The starting design is a 67-residue minibinder that meets its target, a CheW-like domain-containing protein from Candidatus Marinimicrobia, strand to strand.

Target sequence: MPHHAGNFDRTNTANSKESGLVQLVCFKLSQEDFGVDIHRVQEINRRVTVTRIPQSAAFVEGVIDLRGKIVPVIDLRRRFGFPVITEQSKESRIVVVETSKMTVGMIVDEVTEVLRLPTDSIKPTPELAQSDVEHQYILGVTNFPVARDEATGKTERLLIVLDMDQVFSKEEAKTLRELSEDLKS

Starting design: PSKFAITVRDRDTDKVLARLIFDSAKGDRITFESVDLGGRDYLGVRVNDQEIYADDDGAFVIEPIDQ

All structures and outcomes here come from computational prediction, and none has been measured.

The binder's third strand forms backbone hydrogen bonds through Ile30 and Phe32 to target Val114 and Thr112. Its sixth strand does the same through Phe60 and Ile62 to target Ile44 and Gln42. Nonpolar binder side chains cover target Ile38, Ile44 and Val114, while binder Asp14 and Asp56 form salt bridges with target Arg67 and Arg46. Each edit changes the binder and is made on the working design, the best one so far.

## Ala59 to Ser

Is the Ala59 to Ser design a stronger or weaker binder than the start?

Prediction: Neither, about on par with it. Ala59, in the sixth strand, rests against target Asn45. Serine keeps that contact and adds hydrogen bonds to target Glu43 and Asn45, which may only replace bonds to water. Alanine stays.

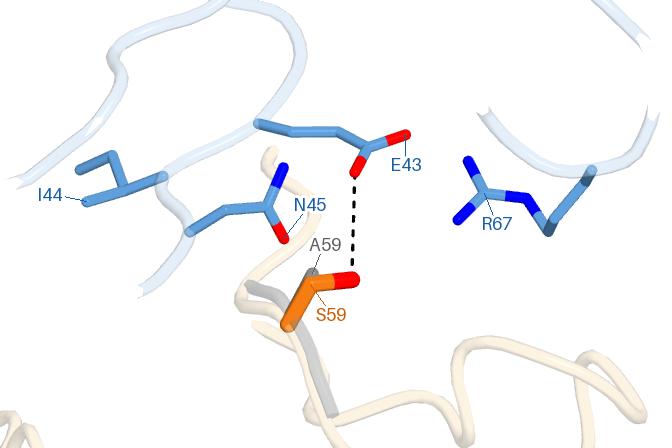
Ala59 to Ser near target Glu43, Ile44, Asn45 and Arg67, with the old side chain gray, the new one orange and target residues blue. The close-ups each come from a single predicted structure, whose polar contacts are dashed; only those that persist from model to model count as bonds in the text.

## Ile30 to Leu

Does Ile30 to Leu leave binding intact?

Prediction: Yes, and it improves it greatly. Both residues pair with the backbone of target Val114 and lie against it, so the contacts alone don't explain the gain. Leucine branches farther from the backbone and may fit the valine more snugly. Leu30 joins the working design.

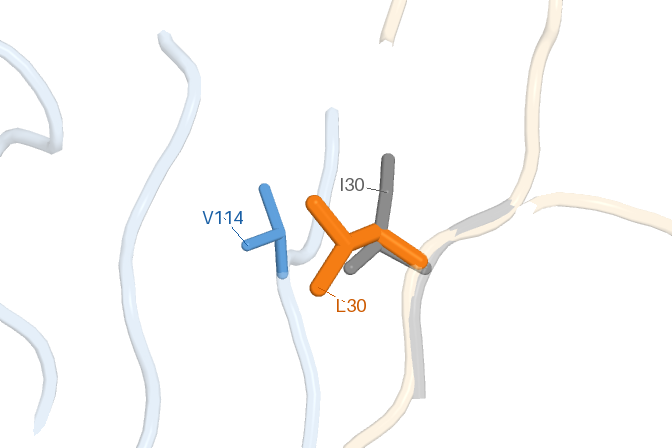
Ile30 to Leu beside target Val114.

## Ile62 to Gln

Should Ile62 to Gln be avoided?

Prediction: Yes, binding drops. Ile62 nestles against target Ile38 and Val41 and pairs with the backbone of Gln42. Glutamine instead touches target His39 and hydrogen-bonds to the backbone of Ile38 and His39, apparently a poor trade for nonpolar contact and strand pairing. Isoleucine stays.

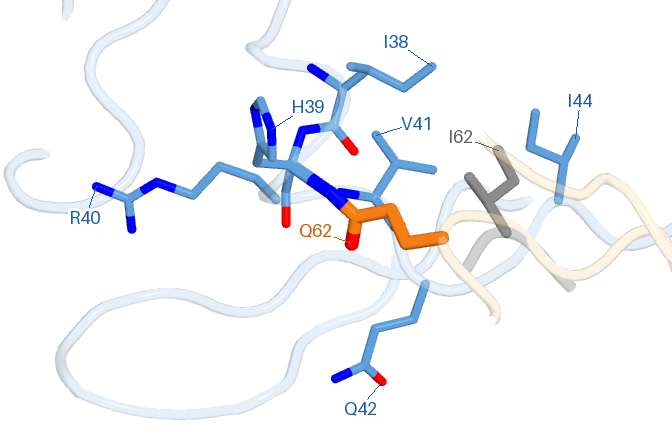
Ile62 to Gln near target Ile38, His39, Val41 and Gln42.

## Positions 34, 42 and 55

Do Ser34 to Arg, Tyr42 to Gln and Asp55 to Tyr together make a stronger or weaker binder than the working design?

Prediction: Much weaker. In the third strand, position 34 exchanges a hydrogen bond to target Arg93 for a salt bridge with Glu91. Position 42 shifts its glancing contact from target Arg93 to Arg46, and loop position 55 stops brushing Arg46. Binder Phe22 also loses contact with target Ile38. No single edit can be blamed, and none is kept.

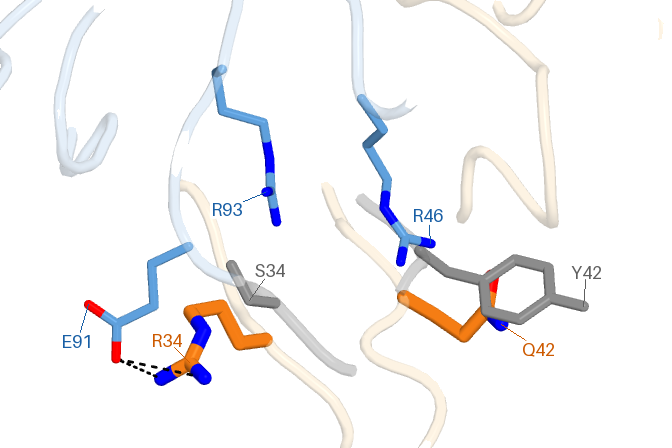
Ser34 to Arg and Tyr42 to Gln with target Arg46, Glu91 and Arg93.

## Ser24 to Ala

Does Ser24 to Ala leave binding intact?

Prediction: No, it impairs binding. This loop serine hydrogen-bonds to target Gln23 and Arg116. Alanine still touches Gln23 and keeps a backbone bond to Arg116, but lacks the hydroxyl's bonds, a plausible cause of the drop in this design. Serine stays.

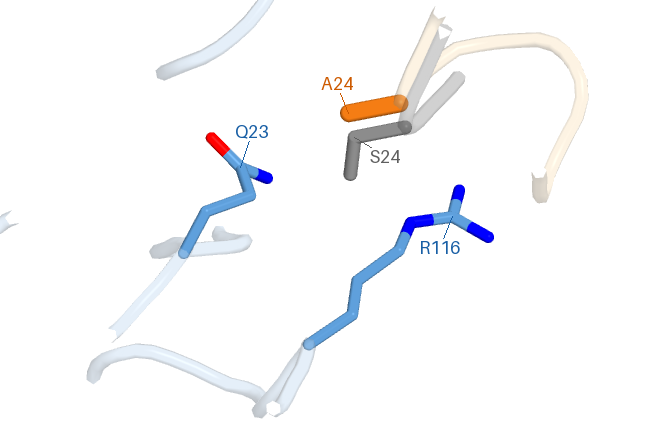
Ser24 to Ala with target Gln23 and Arg116.

## Gly27 to Ser

Should Gly27 to Ser be avoided?

Prediction: Yes, binding falls. Either residue only grazes target Arg116, but with serine, binder Phe22 loses target Ile38 and binder Ser24 loses its hydrogen bond to target Gln23. Glycine may permit a loop shape that positions those neighbors, and it remains.

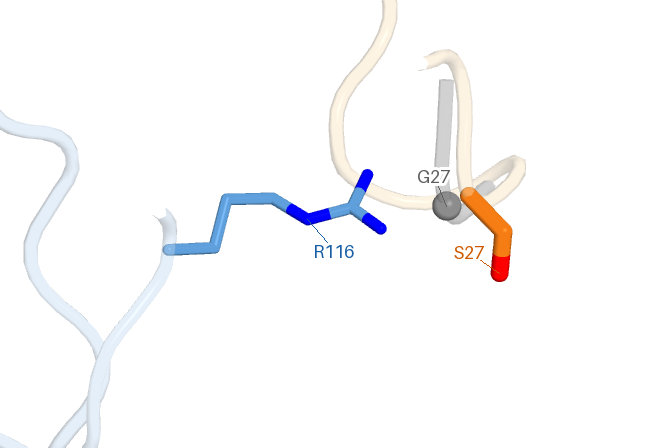
Gly27 to Ser near target Arg116.

## Positions 22, 43 and 56

Is the design with Phe22 to Ile, Leu43 to Tyr and Asp56 to Asn a stronger or weaker binder than the working design?

Prediction: Far weaker. Beforehand, Phe22 covers target Ile38 and Val114, Leu43 sits against target Ile44 and Arg93, and Asp56 has a backbone hydrogen bond with target Arg46. The edited binder cannot be placed reliably on the target, so its contacts offer no explanation. Reshaping two nonpolar contacts could be costly, but the edits are not separated. All are dropped.

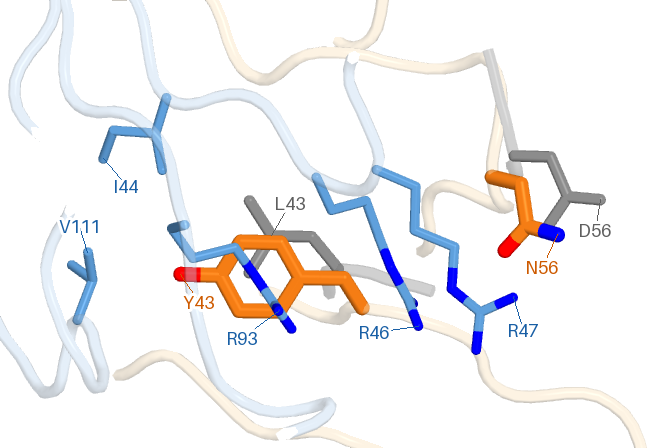
Leu43 to Tyr and Asp56 to Asn with target Ile44, Arg46 and Arg93.

## Ile62 to Ser

Does binding hold up after Ile62 to Ser?

Prediction: No, it suffers badly. Serine makes no lasting contact with the target, giving up Ile38, Val41 and the backbone pairing with Gln42. Alongside the glutamine result, this suggests that a nonpolar side chain holds this end of the strand in place. Ile62 stays.

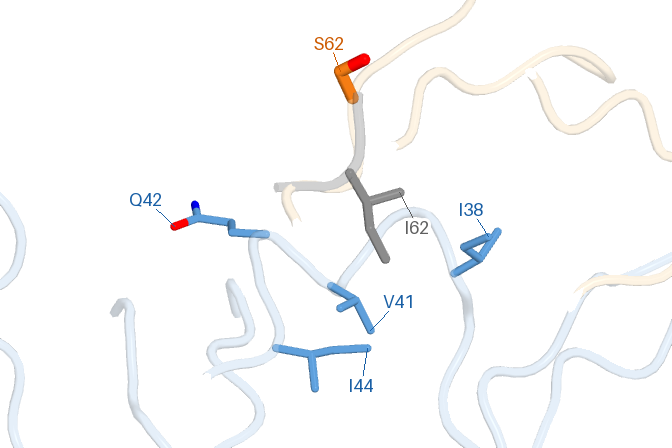
Ile62 to Ser near target Ile38, Val41, Gln42 and Ile44.

## Phe60 to Ile

Should Phe60 to Ile be avoided?

Prediction: No, it boosts binding. Both residues pair with the backbone of target Ile44, and no new contact accounts for the gain. Isoleucine's beta-branched shape suits strands and may steady this one. Ile60 is carried forward with Leu30.

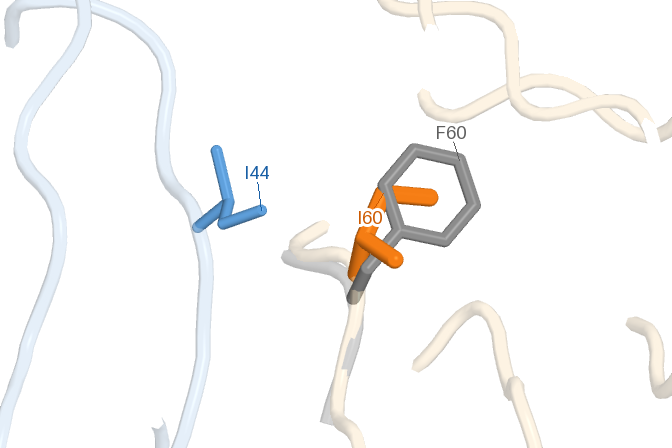
Phe60 to Ile beside target Ile44.

## Positions 1, 10 and 22

Do Pro1 to Ala, Asp10 to Asn and Phe22 to Tyr make a stronger or weaker binder than the working design?

Prediction: Stronger. Position 1 keeps its backbone hydrogen bond to target His39, position 10 still skims target Arg67, and Tyr22, in the second strand, covers target Ile38 and Val114 as phenylalanine does. Elsewhere, binder Arg11 gains a backbone hydrogen bond with target Arg67, while binder Asp56 loses a salt bridge with target Arg46. The credit cannot be divided, and all three edits are kept.

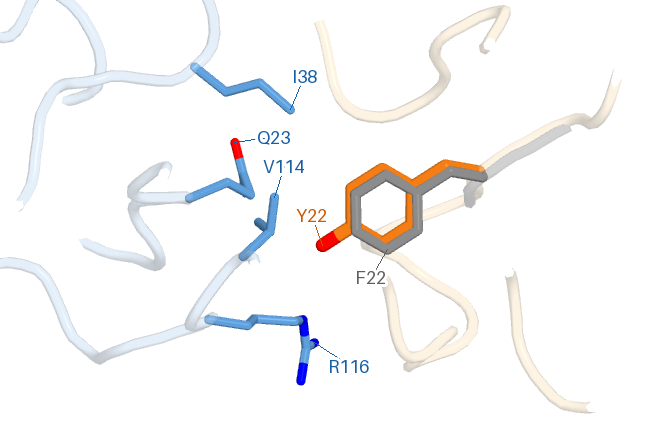
Phe22 to Tyr among target Gln23, Ile38, Val114 and Arg116.

## Ala1 to Ser

Does Ala1 to Ser leave binding intact?

Prediction: Yes, essentially untouched. The binder's first residue holds target His39 through a backbone hydrogen bond either way, which may be why the side chain matters little. Ala1 stays.

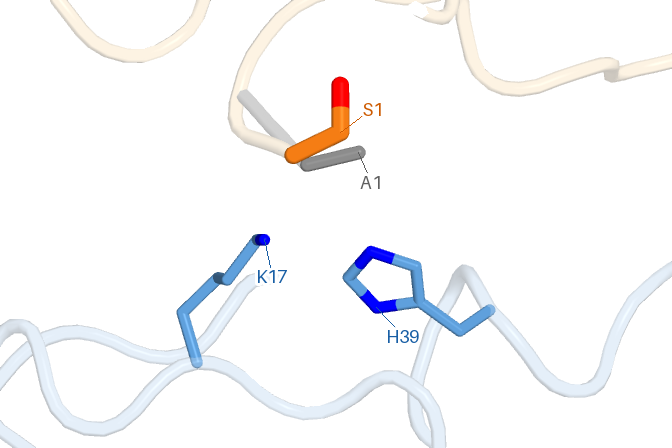
Ala1 to Ser near target Lys17 and His39.

## Positions 1, 7 and 66

Should the combination of Ala1 to Pro, Thr7 to Ser and Asp66 to Pro be avoided?

Prediction: Not necessarily; it's neutral. Pro1 retains the backbone bond to target His39 and also leans against that residue. Position 7, in the first strand, and position 66, in the tail, have no persistent target contact before or after. The working design is unchanged.

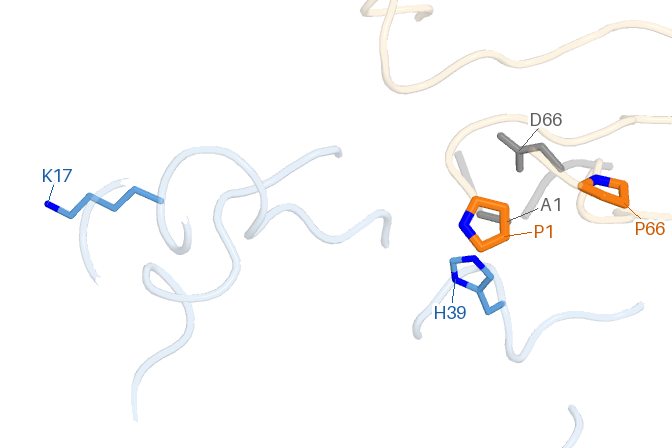
Ala1 to Pro and Asp66 to Pro with target Lys17 and His39.

## Positions 30, 56 and 62

Is the design with Leu30 to Val, Asp56 to Leu and Ile62 to Val a stronger or weaker binder than the working design?

Prediction: Weaker. Each position keeps its target partners: Val114 for 30, Arg46 for 56, and Ile38 and Gln42 for 62. Binder Tyr22 and Phe32 gain contacts with target Gln23 and Val114 respectively, while binder Asp36 loses its salt bridge to target Lys90. The shorter valines may fill the interface less well, though the lost charge at 56 could also matter. None is kept.

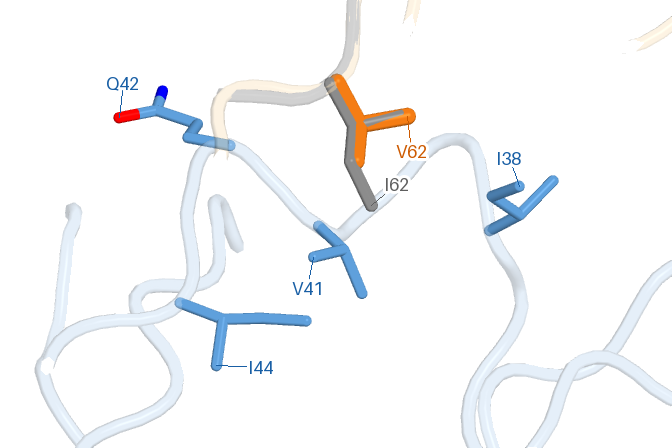
Ile62 to Val near target Ile38, Val41, Gln42 and Ile44.

## Phe32 to Ala

Does Phe32 to Ala leave binding intact?

Prediction: No, it weakens it. Phe32 spans target Ile44, Val111, Thr112 and Glu113. Alanine preserves the backbone pairing with Thr112 but otherwise reaches only Val111, probably leaving nonpolar surface uncovered. Phenylalanine stays.

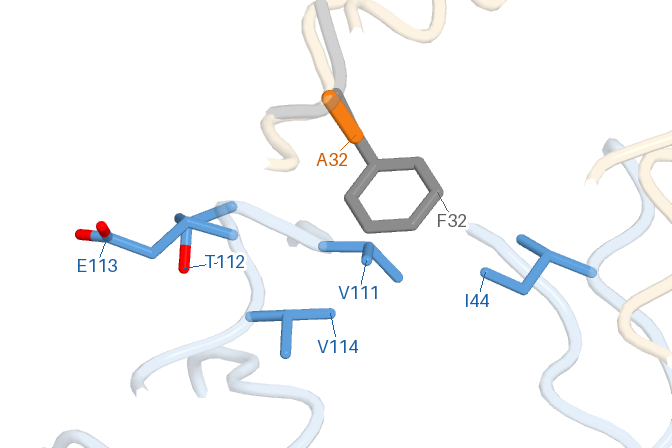
Phe32 to Ala with target Ile44 and Val111 through Val114.

## Ser24 to Ala, revisited

Should Ser24 to Ala be avoided in the current working design?

Prediction: Not necessarily; here it's neutral. Alanine again loses the hydrogen bond to target Gln23, but this time serine has no side-chain bond to target Arg116 to give up, which may explain the difference. Binder Asp56 also regains its salt bridge with target Arg46, while binder Asp36 loses its own with target Lys90. Ser24 stays.

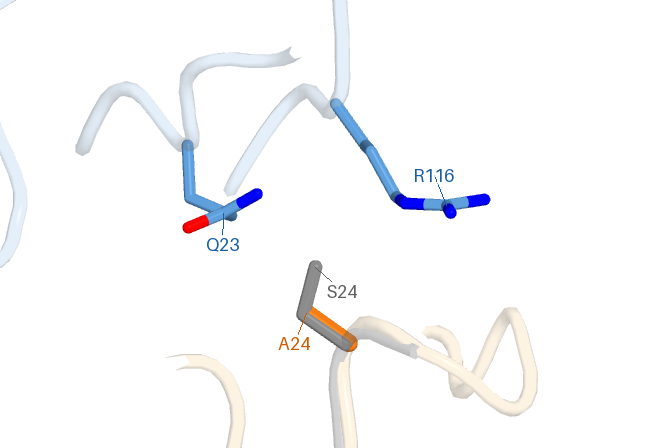
Ser24 to Ala beside target Gln23 and Arg116.

## What this target wants

The best design carries Pro1 to Ala, Asp10 to Asn, Phe22 to Tyr, Ile30 to Leu and Phe60 to Ile. It is predicted to bind far better than the start, with a confidently modelled interface.

Final design: ASKFAITVRNRDTDKVLARLIYDSAKGDRLTFESVDLGGRDYLGVRVNDQEIYADDDGAIVIEPIDQ

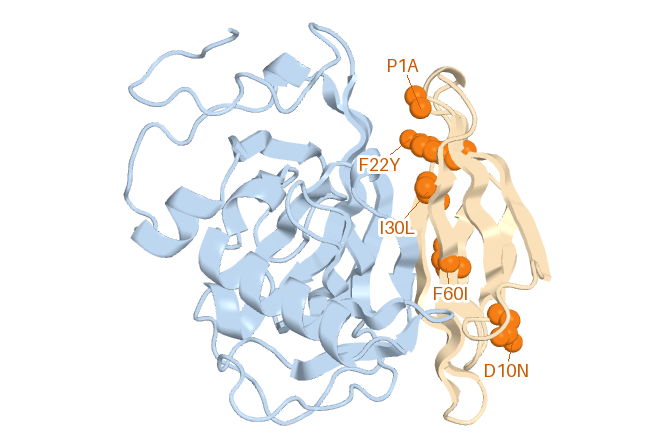
The final complex, with the target pale blue, the binder pale orange and side chains that differ from the start as orange spheres.

The predictions favor a binder that pairs with two target strands, at Gln42 to Ile44 and Thr112 to Val114, and backs that pairing with well-fitting nonpolar side chains. On the binder, that means leucine at 30, isoleucine at 60 and 62, and a large side chain such as phenylalanine at 32. An aromatic ring at 22 and leucine at 43 complete the nonpolar cover, though neither is tested alone.

Around this core, the favored design meets target Arg67, Lys90 and Arg93 with binder Asp14, Asp36 and Asp41, and keeps glycine at 27. Binder positions 1 and 59 tolerate the small residues tried, while the value of the Ser24 hydroxyl depends on the surrounding sequence.

The predictions argue against polar residues at 62, trimming 32 to alanine and putting serine at 27. Added hydrogen bonds or salt bridges are no guarantee of better predicted binding, and the clearest single-edit gains come from changing the shape of a nonpolar side chain on a strand that is already paired.